# Nanobody swaps against a MafI family immunity protein

The site on this target, a MafI family immunity protein from Streptomycetaceae, posed a problem of mixed chemistry. Aspartates and glutamates, which are costly to strip of water, lay right beside nonpolar helix side chains, and a binder had to accommodate both kinds.

Target sequence: MARPCSPPCREIVSMPAAYPSLTRALAEALVDVLWFIDGCEDEQMDPDDAVKVLEGVAYIVSNLSREQRDEFLDLLGTMAREEADPSRRAFLEEFPDDFGLVEDAV

Starting nanobody (VHH, 118 residues): QVQLVESGGGMVQPGGSLRLSCAASGFLVRFYNLSWVRRAPGKGPEWVSTINRKDGSTNYADSVKGRFTISRDNAKNTLYLQMNSLKPEDTALYYCAAGRSPGTADHWGQGTQVTVSS

Structure prediction before any mutation:
């Protein structure tokens, strides 16, 4: 799917206040980067490179402690509930399953 | 260690149904194009169906369209093939495959046998 829309599709000018935490800000940035990469057409990004990056992130998050994973899942849930863009909201809602954060995926 | 393990094969009468499963380990199915390929006795490999990694769109060989349904469950890291209205010509060893690029297969399973006969 071509993504000519600038990342993130949330409007650039809606940054009037700091994020609630450094952790929230970094998670927002991580999600935007992954969302962009996952959505790139093969002409925009070599599929082998895209998969390497996506799997690289999944590997890092697979090494989170149970407590860290639960914290991240809660954060993703909050981000999804607050997300107005349906496409970004779906990516956030699917993220735990897609990136192997649920215990059944082991 | 990367592995794909198919299951759910067996013997069934014409008109019957089977559901194949393909459990992945060592990689996440969400990020791969996932395919079913079959090999009938004495024949070469025949592509059956693919689910696209990006949007989950599905494609089928004409010979199975309307009868077979490919799906995935990312939480269980598993690919499925629901096979309905089975015919004797569907008899084959069914493999699942995962590829990073369209039309490629980086990982293969060992196959599960499906036999359709009276």
């Amino acid at each position: 799917m071509a993504r000519p829309c600038s990342p993130p599709c949330r409007e650039i000018v809606s940054m009037p206040a700091a994020y609630p935490s450094l952790t929230r800000a970094l998670a927002e940035a991580l999600v935007d980067v992954l969302w962009f990469i996952d959505g790139c057409e093969d002409e925009q990004m070599d599929p082998d490179d895209a998969v390497k990056v996506l799997e690289g992130v999944a590997y890092i998050v697979s090494n989170l402690s149970r407590e860290q994973r639960d914290e991240f899942l809660d954060l993703l849930g909050t981000m999804a509930r607050e997300e107005a863009d349906p496409s970004r909201r779906a990516f956030l809602e699917e993220f735990p399953d897609d990136f192997g954060l649920v215990e059944d995926a082991v | 260690q990367v592995q794909l393990v198919e299951s759910g094969g067996g013997m069934v009468q014409p008109g019957g149904s089977l559901r194949l499963s393909c459990a992945a380990s060592g990689f996440l199915v969400r990020f791969y194009n996932l395919s079913w390929v079959r090999r009938a006795p004495g024949k070469g490999p025949e592509w059956v169906s693919t689910i696209n990694r990006k949007d989950g769109s599905t494609n089928y060989a004409d010979s199975v369209k309307g009868r077979f349904t490919i799906s995935r469950d990312n939480a269980k890291n598993t690919l499925y093939l629901q096979m309905n209205s089975l015919k004797p010509e569907d008899t084959a060893l069914y493999y699942c495959a995962a590829g990073r690029s369209p039309g490629t297969a980086d990982h293969w399973g060992q196959g599960t046998q499906v036999t359709v006969s009276s």

All structures and changes in binding were computed, not measured. Residues are numbered sequentially along each chain, not by an antibody scheme.

In the starting model, the binder's CDR1 residues L28, F31 and Y32 together covered target V51, L54, E55 and F99, while its R30 paired with target D38 and D98. CDR2 reached target C40, D42 and V51, CDR3 lay against D42, D48 and V51, and the framework touched D97 and D98.

## S101->R

With S101->R in CDR3, binding to the target was predicted to be better. The serine had only grazed target P47 and D48. The arginine formed salt bridges with target D46 and D48 and rested against P47, although binder P102 lost its contact with target D42. A long, positive side chain probably reached carboxylates that serine was too short to engage. The swap was carried forward.

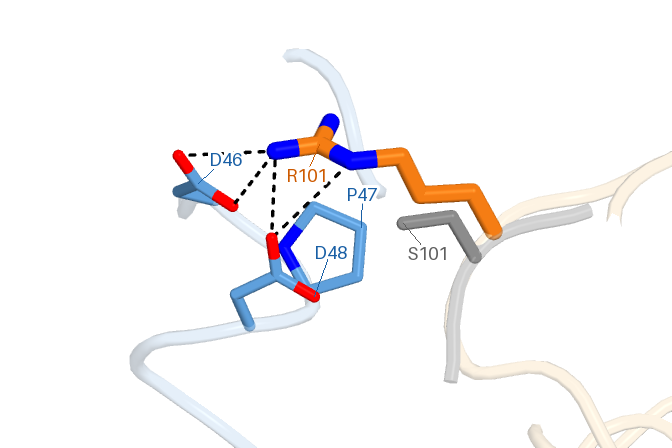
S101->R beside target D46, P47 and D48, with the old side chain in gray, the new one in orange and target residues in blue. Here and below, any dashes link polar atoms that lie close in one sampled model; the text goes by what most predictions agree on, which may be fewer bonds.

## R53->I

The R53->I variant, in CDR2, was assessed as strongly detrimental to predicted binding. The arginine had made a salt bridge with target D42 and leaned on P47. With isoleucine, the binder could not be placed reliably. A short, branched hydrocarbon cannot pair with a carboxylate, which may explain the loss, and R53 stayed.

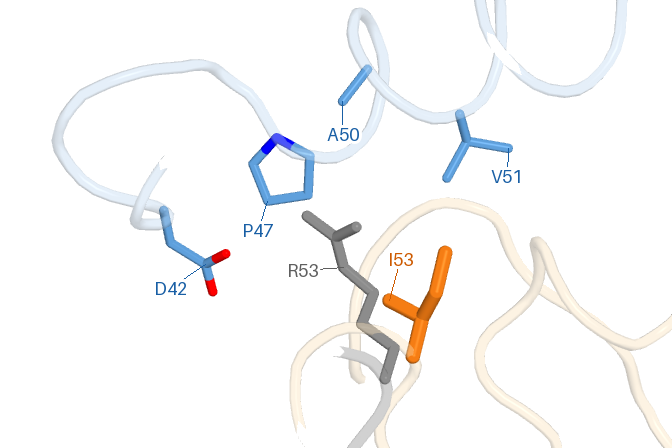
R53->I with target D42, P47, A50 and V51.

## Y32->W

As for Y32->W in CDR1, the variant was predicted to bind much like the best design so far. The tyrosine had lain against target V51 and E55 and hydrogen-bonded to E55. Tryptophan kept the V51 contact and the hydrogen bond but not the packing against E55, and binder R100 gained a hydrogen bond to the backbone of target D48. Either aromatic ring, each carrying a donor group, seemed able to serve. Tyrosine was retained.

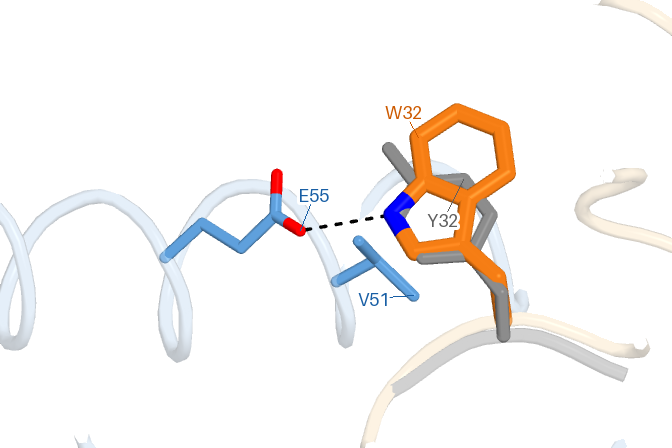
Y32->W with target V51 and E55.

## Y32->L

Variant Y32->L gave a large loss in predicted affinity. Where tyrosine had covered target V51 and bonded to E55, leucine left the model without a dependable binding arrangement. Set beside the tryptophan result, this suggested that nonpolar character was not enough. Leucine lacks both the ring and the donor, so the trial could not separate their contributions. The swap was dropped.

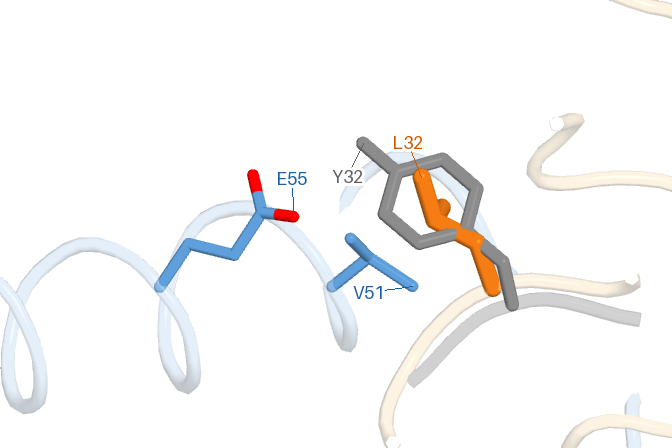
Y32->L with target V51 and E55.

## R30->H

With R30->H in CDR1, binding was expected to be poorer. The arginine had formed salt bridges with target D38 and D98. Histidine still lay against D98 and hydrogen-bonded to it, but the ion pairs were gone. Elsewhere, binder F31 gained contact with target E55 and binder K54 bonded to the backbone of target D38, while binder L28 lost its backbone hydrogen bond to target E55. The shorter, mostly neutral histidine probably replaced only part of what arginine did, and it was not kept.

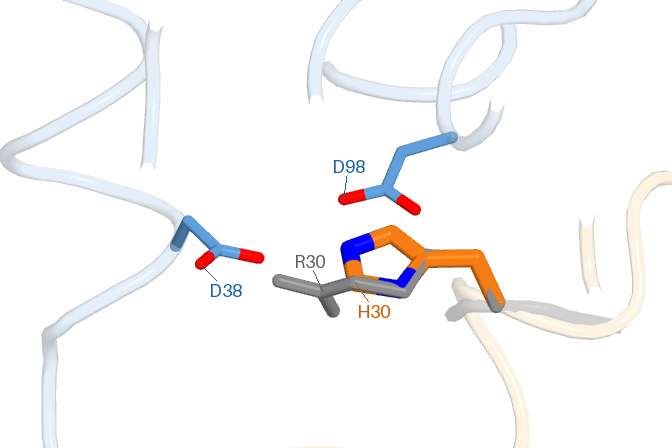
R30->H with target D38 and D98.

## R30->K

For the R30->K variant, the computed verdict was strongly detrimental. Lysine preserved the positive charge, yet no trustworthy complex emerged, so charge alone did not account for the fit between arginine and target D38 and D98. Arginine's flat guanidinium group can donate hydrogen bonds across a wider span than lysine's amine, which may have mattered. The contacts did not explain why lysine fared worse than histidine. R30 stayed.

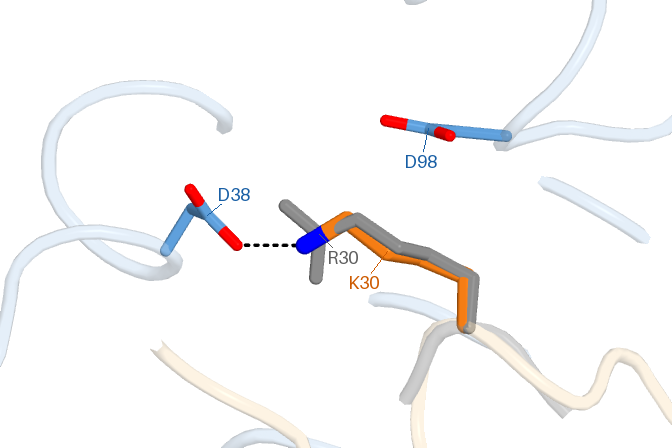
R30->K with target D38 and D98.

## R30->D

Regarding R30->D, the binder was predicted to hold the target far more loosely, and its placement was uncertain. The swap put a short, negative side chain where arginine had bridged target D38 and D98. Attraction had presumably turned into repulsion, and the variant was set aside.

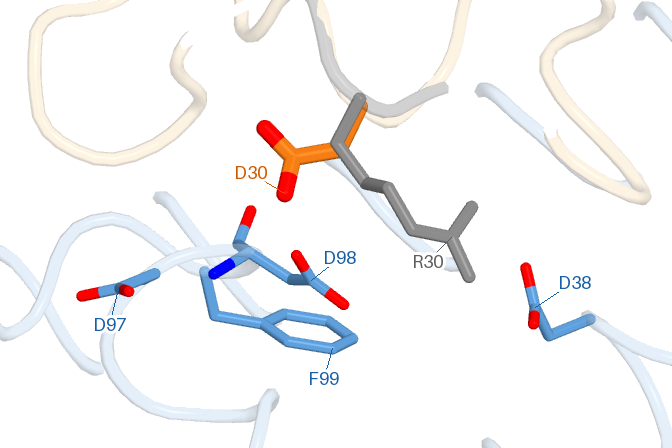
R30->D, laid onto the earlier design's pose, with target D38, D97, D98 and F99.

## A105->V

Variant A105->V, in the binder's CDR3, gave a gain in predicted affinity. Neither alanine nor valine touched the target consistently, so the contacts did not explain the result. The branched side chain might have steadied the loop carrying binder R100 and R101, but that was conjecture. The swap joined S101->R in the best design so far.

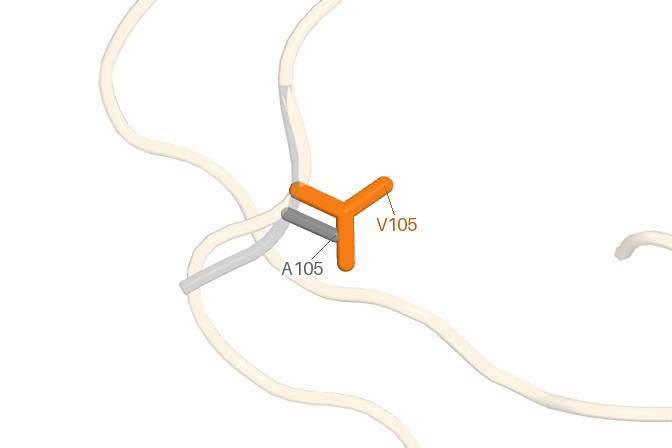
A105->V on the binder, with no target residue close enough to be drawn.

## R53->E

With R53->E, binding was expected to be far poorer. In the best design so far, the arginine paired with target D42, whereas the glutamate variant had no well-defined position on the target. As with isoleucine, the positive partner for D42 was removed, and here a like charge probably added repulsion. The swap was dropped.

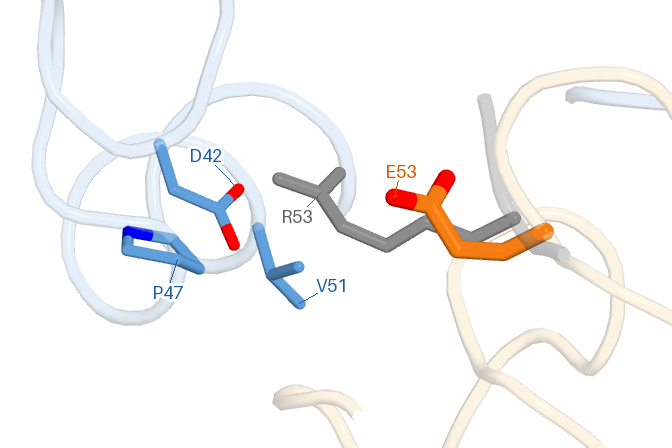
R53->E with target D42, P47 and V51.

## L28->E

The L28->E variant, in CDR1, was judged strongly detrimental to modelled binding. Leucine had rested against target F99 while its backbone hydrogen-bonded to target E55. With glutamate, no credible bound structure was obtained. A carboxylate was likely a poor neighbor for both the nonpolar ring and the nearby acids, and it was not carried forward.

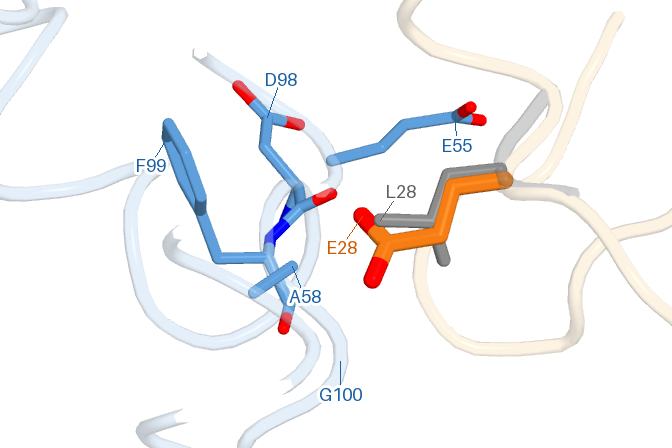
L28->E, laid onto the earlier design's pose, with target E55, A58, D98, F99 and G100.

## R101->V

As for R101->V, the variant was predicted to bind more loosely. Valine kept the contact with target P47 but gave up the salt bridges to D46 and D48, and binder P102 regained its contact with target D42. This suggested that arginine's advantage lay in engaging the acids more than in covering the proline. R101 stayed.

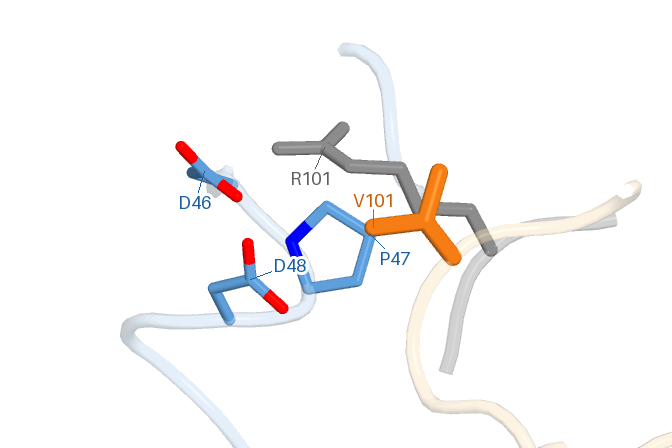
R101->V with target D46, P47 and D48.

## R100->Y

Variant R100->Y, in CDR3, showed a large loss in predicted affinity. The arginine had lain along target D48 and V51 and formed a salt bridge with D48. With tyrosine, the complex could not be modelled with confidence. Arginine's flexible stem and charged tip appeared to suit this border between nonpolar and acidic surface better than a rigid, neutral ring. The swap was dropped.

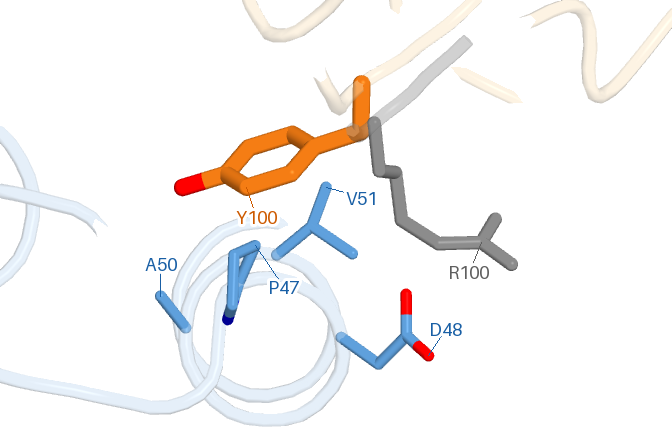
R100->Y with target P47, D48, A50 and V51.

## R101->Y

With R101->Y, binding was predicted to be poorer. Tyrosine reached the same target residues as arginine, hydrogen-bonding to D46 and D48 and lying against P47 and D48. Neutral hydrogen bonds apparently did not make up for the salt bridges. Together with serine and valine, this pointed to positive charge as the useful feature, and R101 was retained.

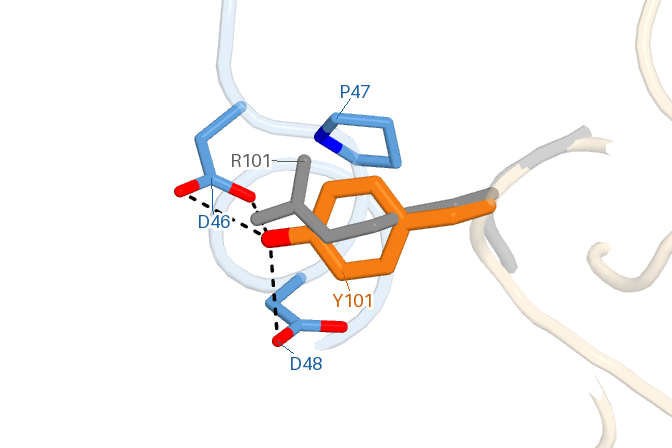
R101->Y with target D46, P47 and D48.

## L28->F

For the L28->F variant, the computed verdict was beneficial. The backbone hydrogen bond to target E55 persisted, but the side chain changed partners. Leucine had touched target F99, whereas phenylalanine lay across A58, Y59 and S62 on the target helix and reached V106 at the end of that chain. The larger ring probably buried a broader uncharged surface. The swap was carried forward with S101->R and A105->V.

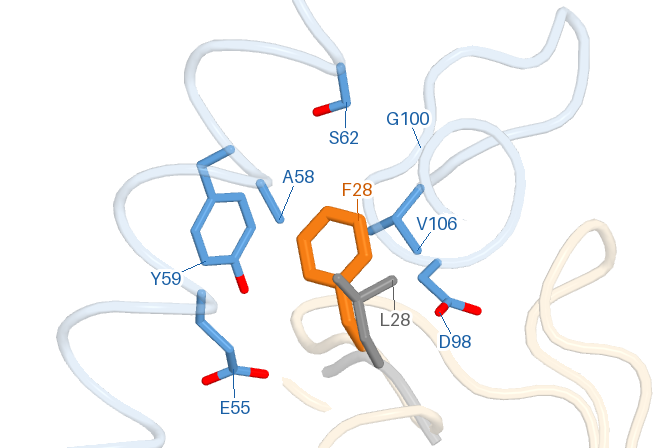
L28->F with target E55, A58, Y59, S62, D98, G100 and V106.

## F28->H

Regarding F28->H, the binder was expected to hold the target more loosely. Histidine kept the backbone bond to target E55, added a hydrogen bond to the same residue, and touched E55, A58 and F99. It gave up target Y59, S62 and V106, however, and binder Y32 lost its hydrogen bond and packing with target E55. The polar ring may have competed with Y32 while covering less of the helix. F28 stayed.

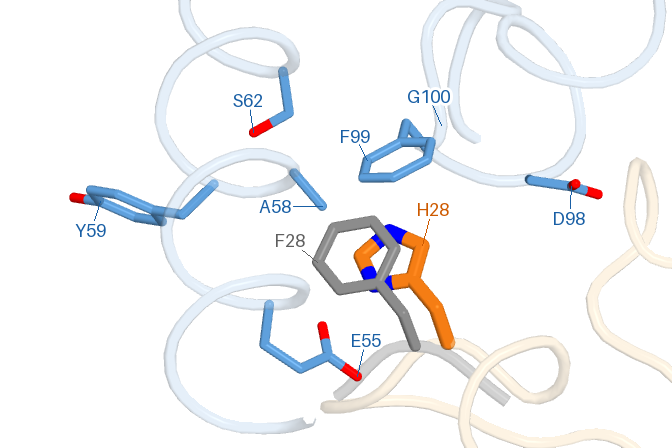
F28->H with target E55, A58, Y59, S62, D98, F99 and G100.

## F31->N

Variant F31->N, in CDR1, gave a large loss in predicted affinity. Phenylalanine had sat against target V51, L54, E55 and F99, the mostly nonpolar middle of the site. The asparagine variant found no convincing placement. A small, polar amide probably could not cover that surface, and the swap was dropped.

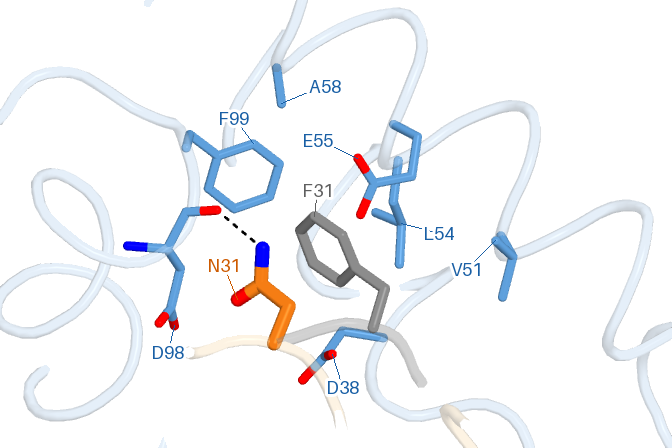
F31->N with target D38, V51, L54, E55, A58, D98 and F99.

## R53->L

With R53->L, binding was expected to be far poorer. The arginine's salt bridge with target D42 disappeared, and leucine made no lasting contact in its place. Isoleucine, glutamate and leucine differ in shape and polarity, but all lack arginine's reach and positive charge, which was the likeliest common cause. R53 was retained.

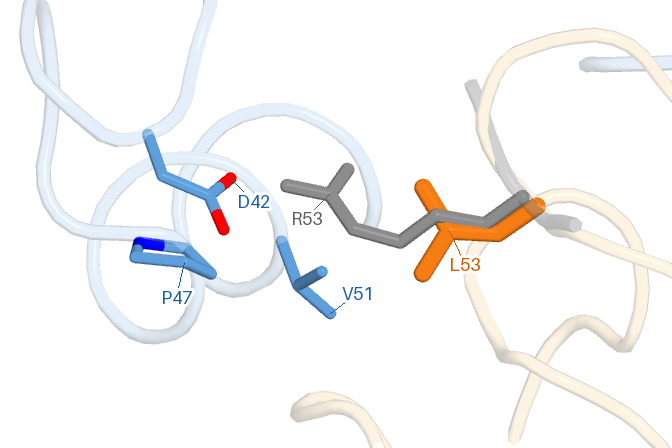
R53->L with target D42, P47 and V51.

## R30->L

The R30->L variant was assessed as strongly detrimental to predicted binding, and its bound geometry was unresolved. Leucine offered neither charge nor side-chain hydrogen bonds to target D38 and D98, which arginine had bridged. Covering those carboxylates without a polar partner would probably be costly. The swap was set aside.

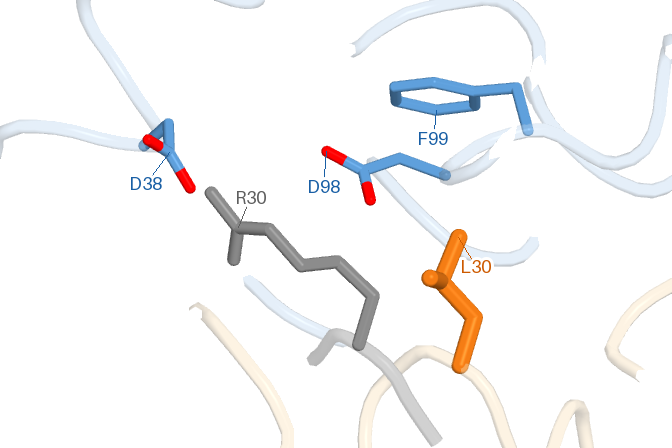
R30->L with target D38, D98 and F99.

## F31->V

As for F31->V, the variant was predicted to bind far more loosely, with no reliable model of the complex. Valine is nonpolar but was probably too small to span target V51, L54, E55 and F99 as phenylalanine had. Taken with asparagine, this suggested that the ring's size and shape mattered. F31 stayed.

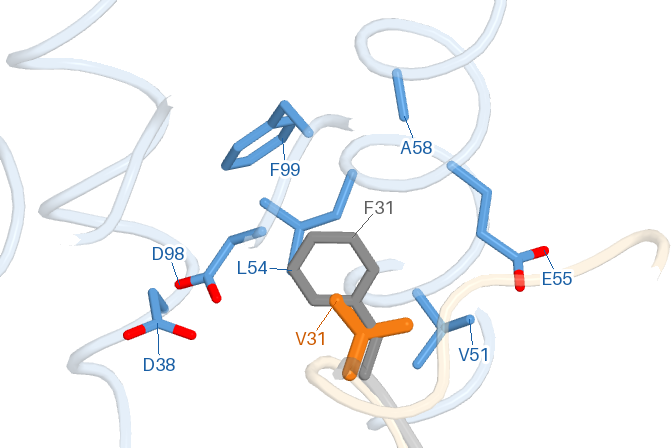
F31->V with target D38, V51, L54, E55, A58, D98 and F99.

## L28->F/S101->R/A105->V

The best design overall carried L28->F/S101->R/A105->V. Its predicted binding ranked far above that of the starting nanobody, and its interface was modelled with confidence.

Final sequence: QVQLVESGGGMVQPGGSLRLSCAASGFFVRFYNLSWVRRAPGKGPEWVSTINRKDGSTNYADSVKGRFTISRDNAKNTLYLQMNSLKPEDTALYYCAAGRRPGTVDHWGQGTQVTVSS

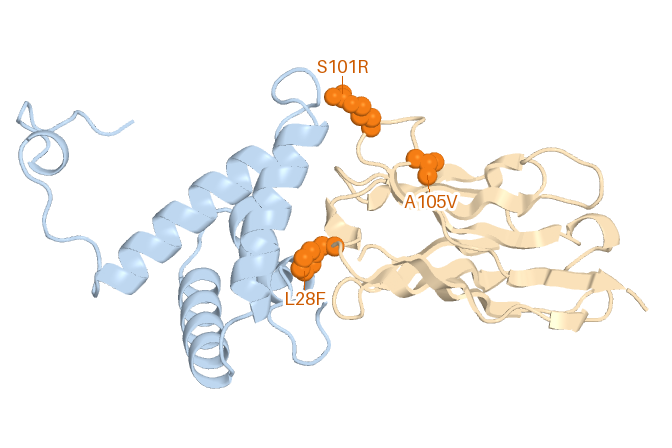
The whole final complex, with the target in pale blue, the binder in pale orange and the side chains of L28->F/S101->R/A105->V as orange spheres.

## What the target wanted from a binder

The predictions favored aromatic rings over the target's nonpolar surface and arginines facing its acids. In CDR1, they favored phenylalanine at binder position 31, against target V51, L54 and F99, and at position 28, against target A58, Y59, S62 and V106. Position 32 did about equally well with tyrosine or tryptophan, each able to cover target V51 and hydrogen-bond to E55.

Arginine was preferred at binder position 30 for target D38 and D98, at 53 for D42, at 100 for D48, and at 101 for D46 and D48, although only tyrosine was compared at 100. Valine was favored over alanine at binder position 105 without steady target contact. Binder K54, N74, A75 and N77 also touched the target in the final model but were never varied.

The predictions argued against acidic side chains at binder positions 28, 30 and 53, smaller nonaromatic ones at 31 and 32, histidine at 28, and neutral replacements for the interface arginines. At position 30 even lysine was strongly disfavored, so the shape of the charged group appeared to matter along with its sign.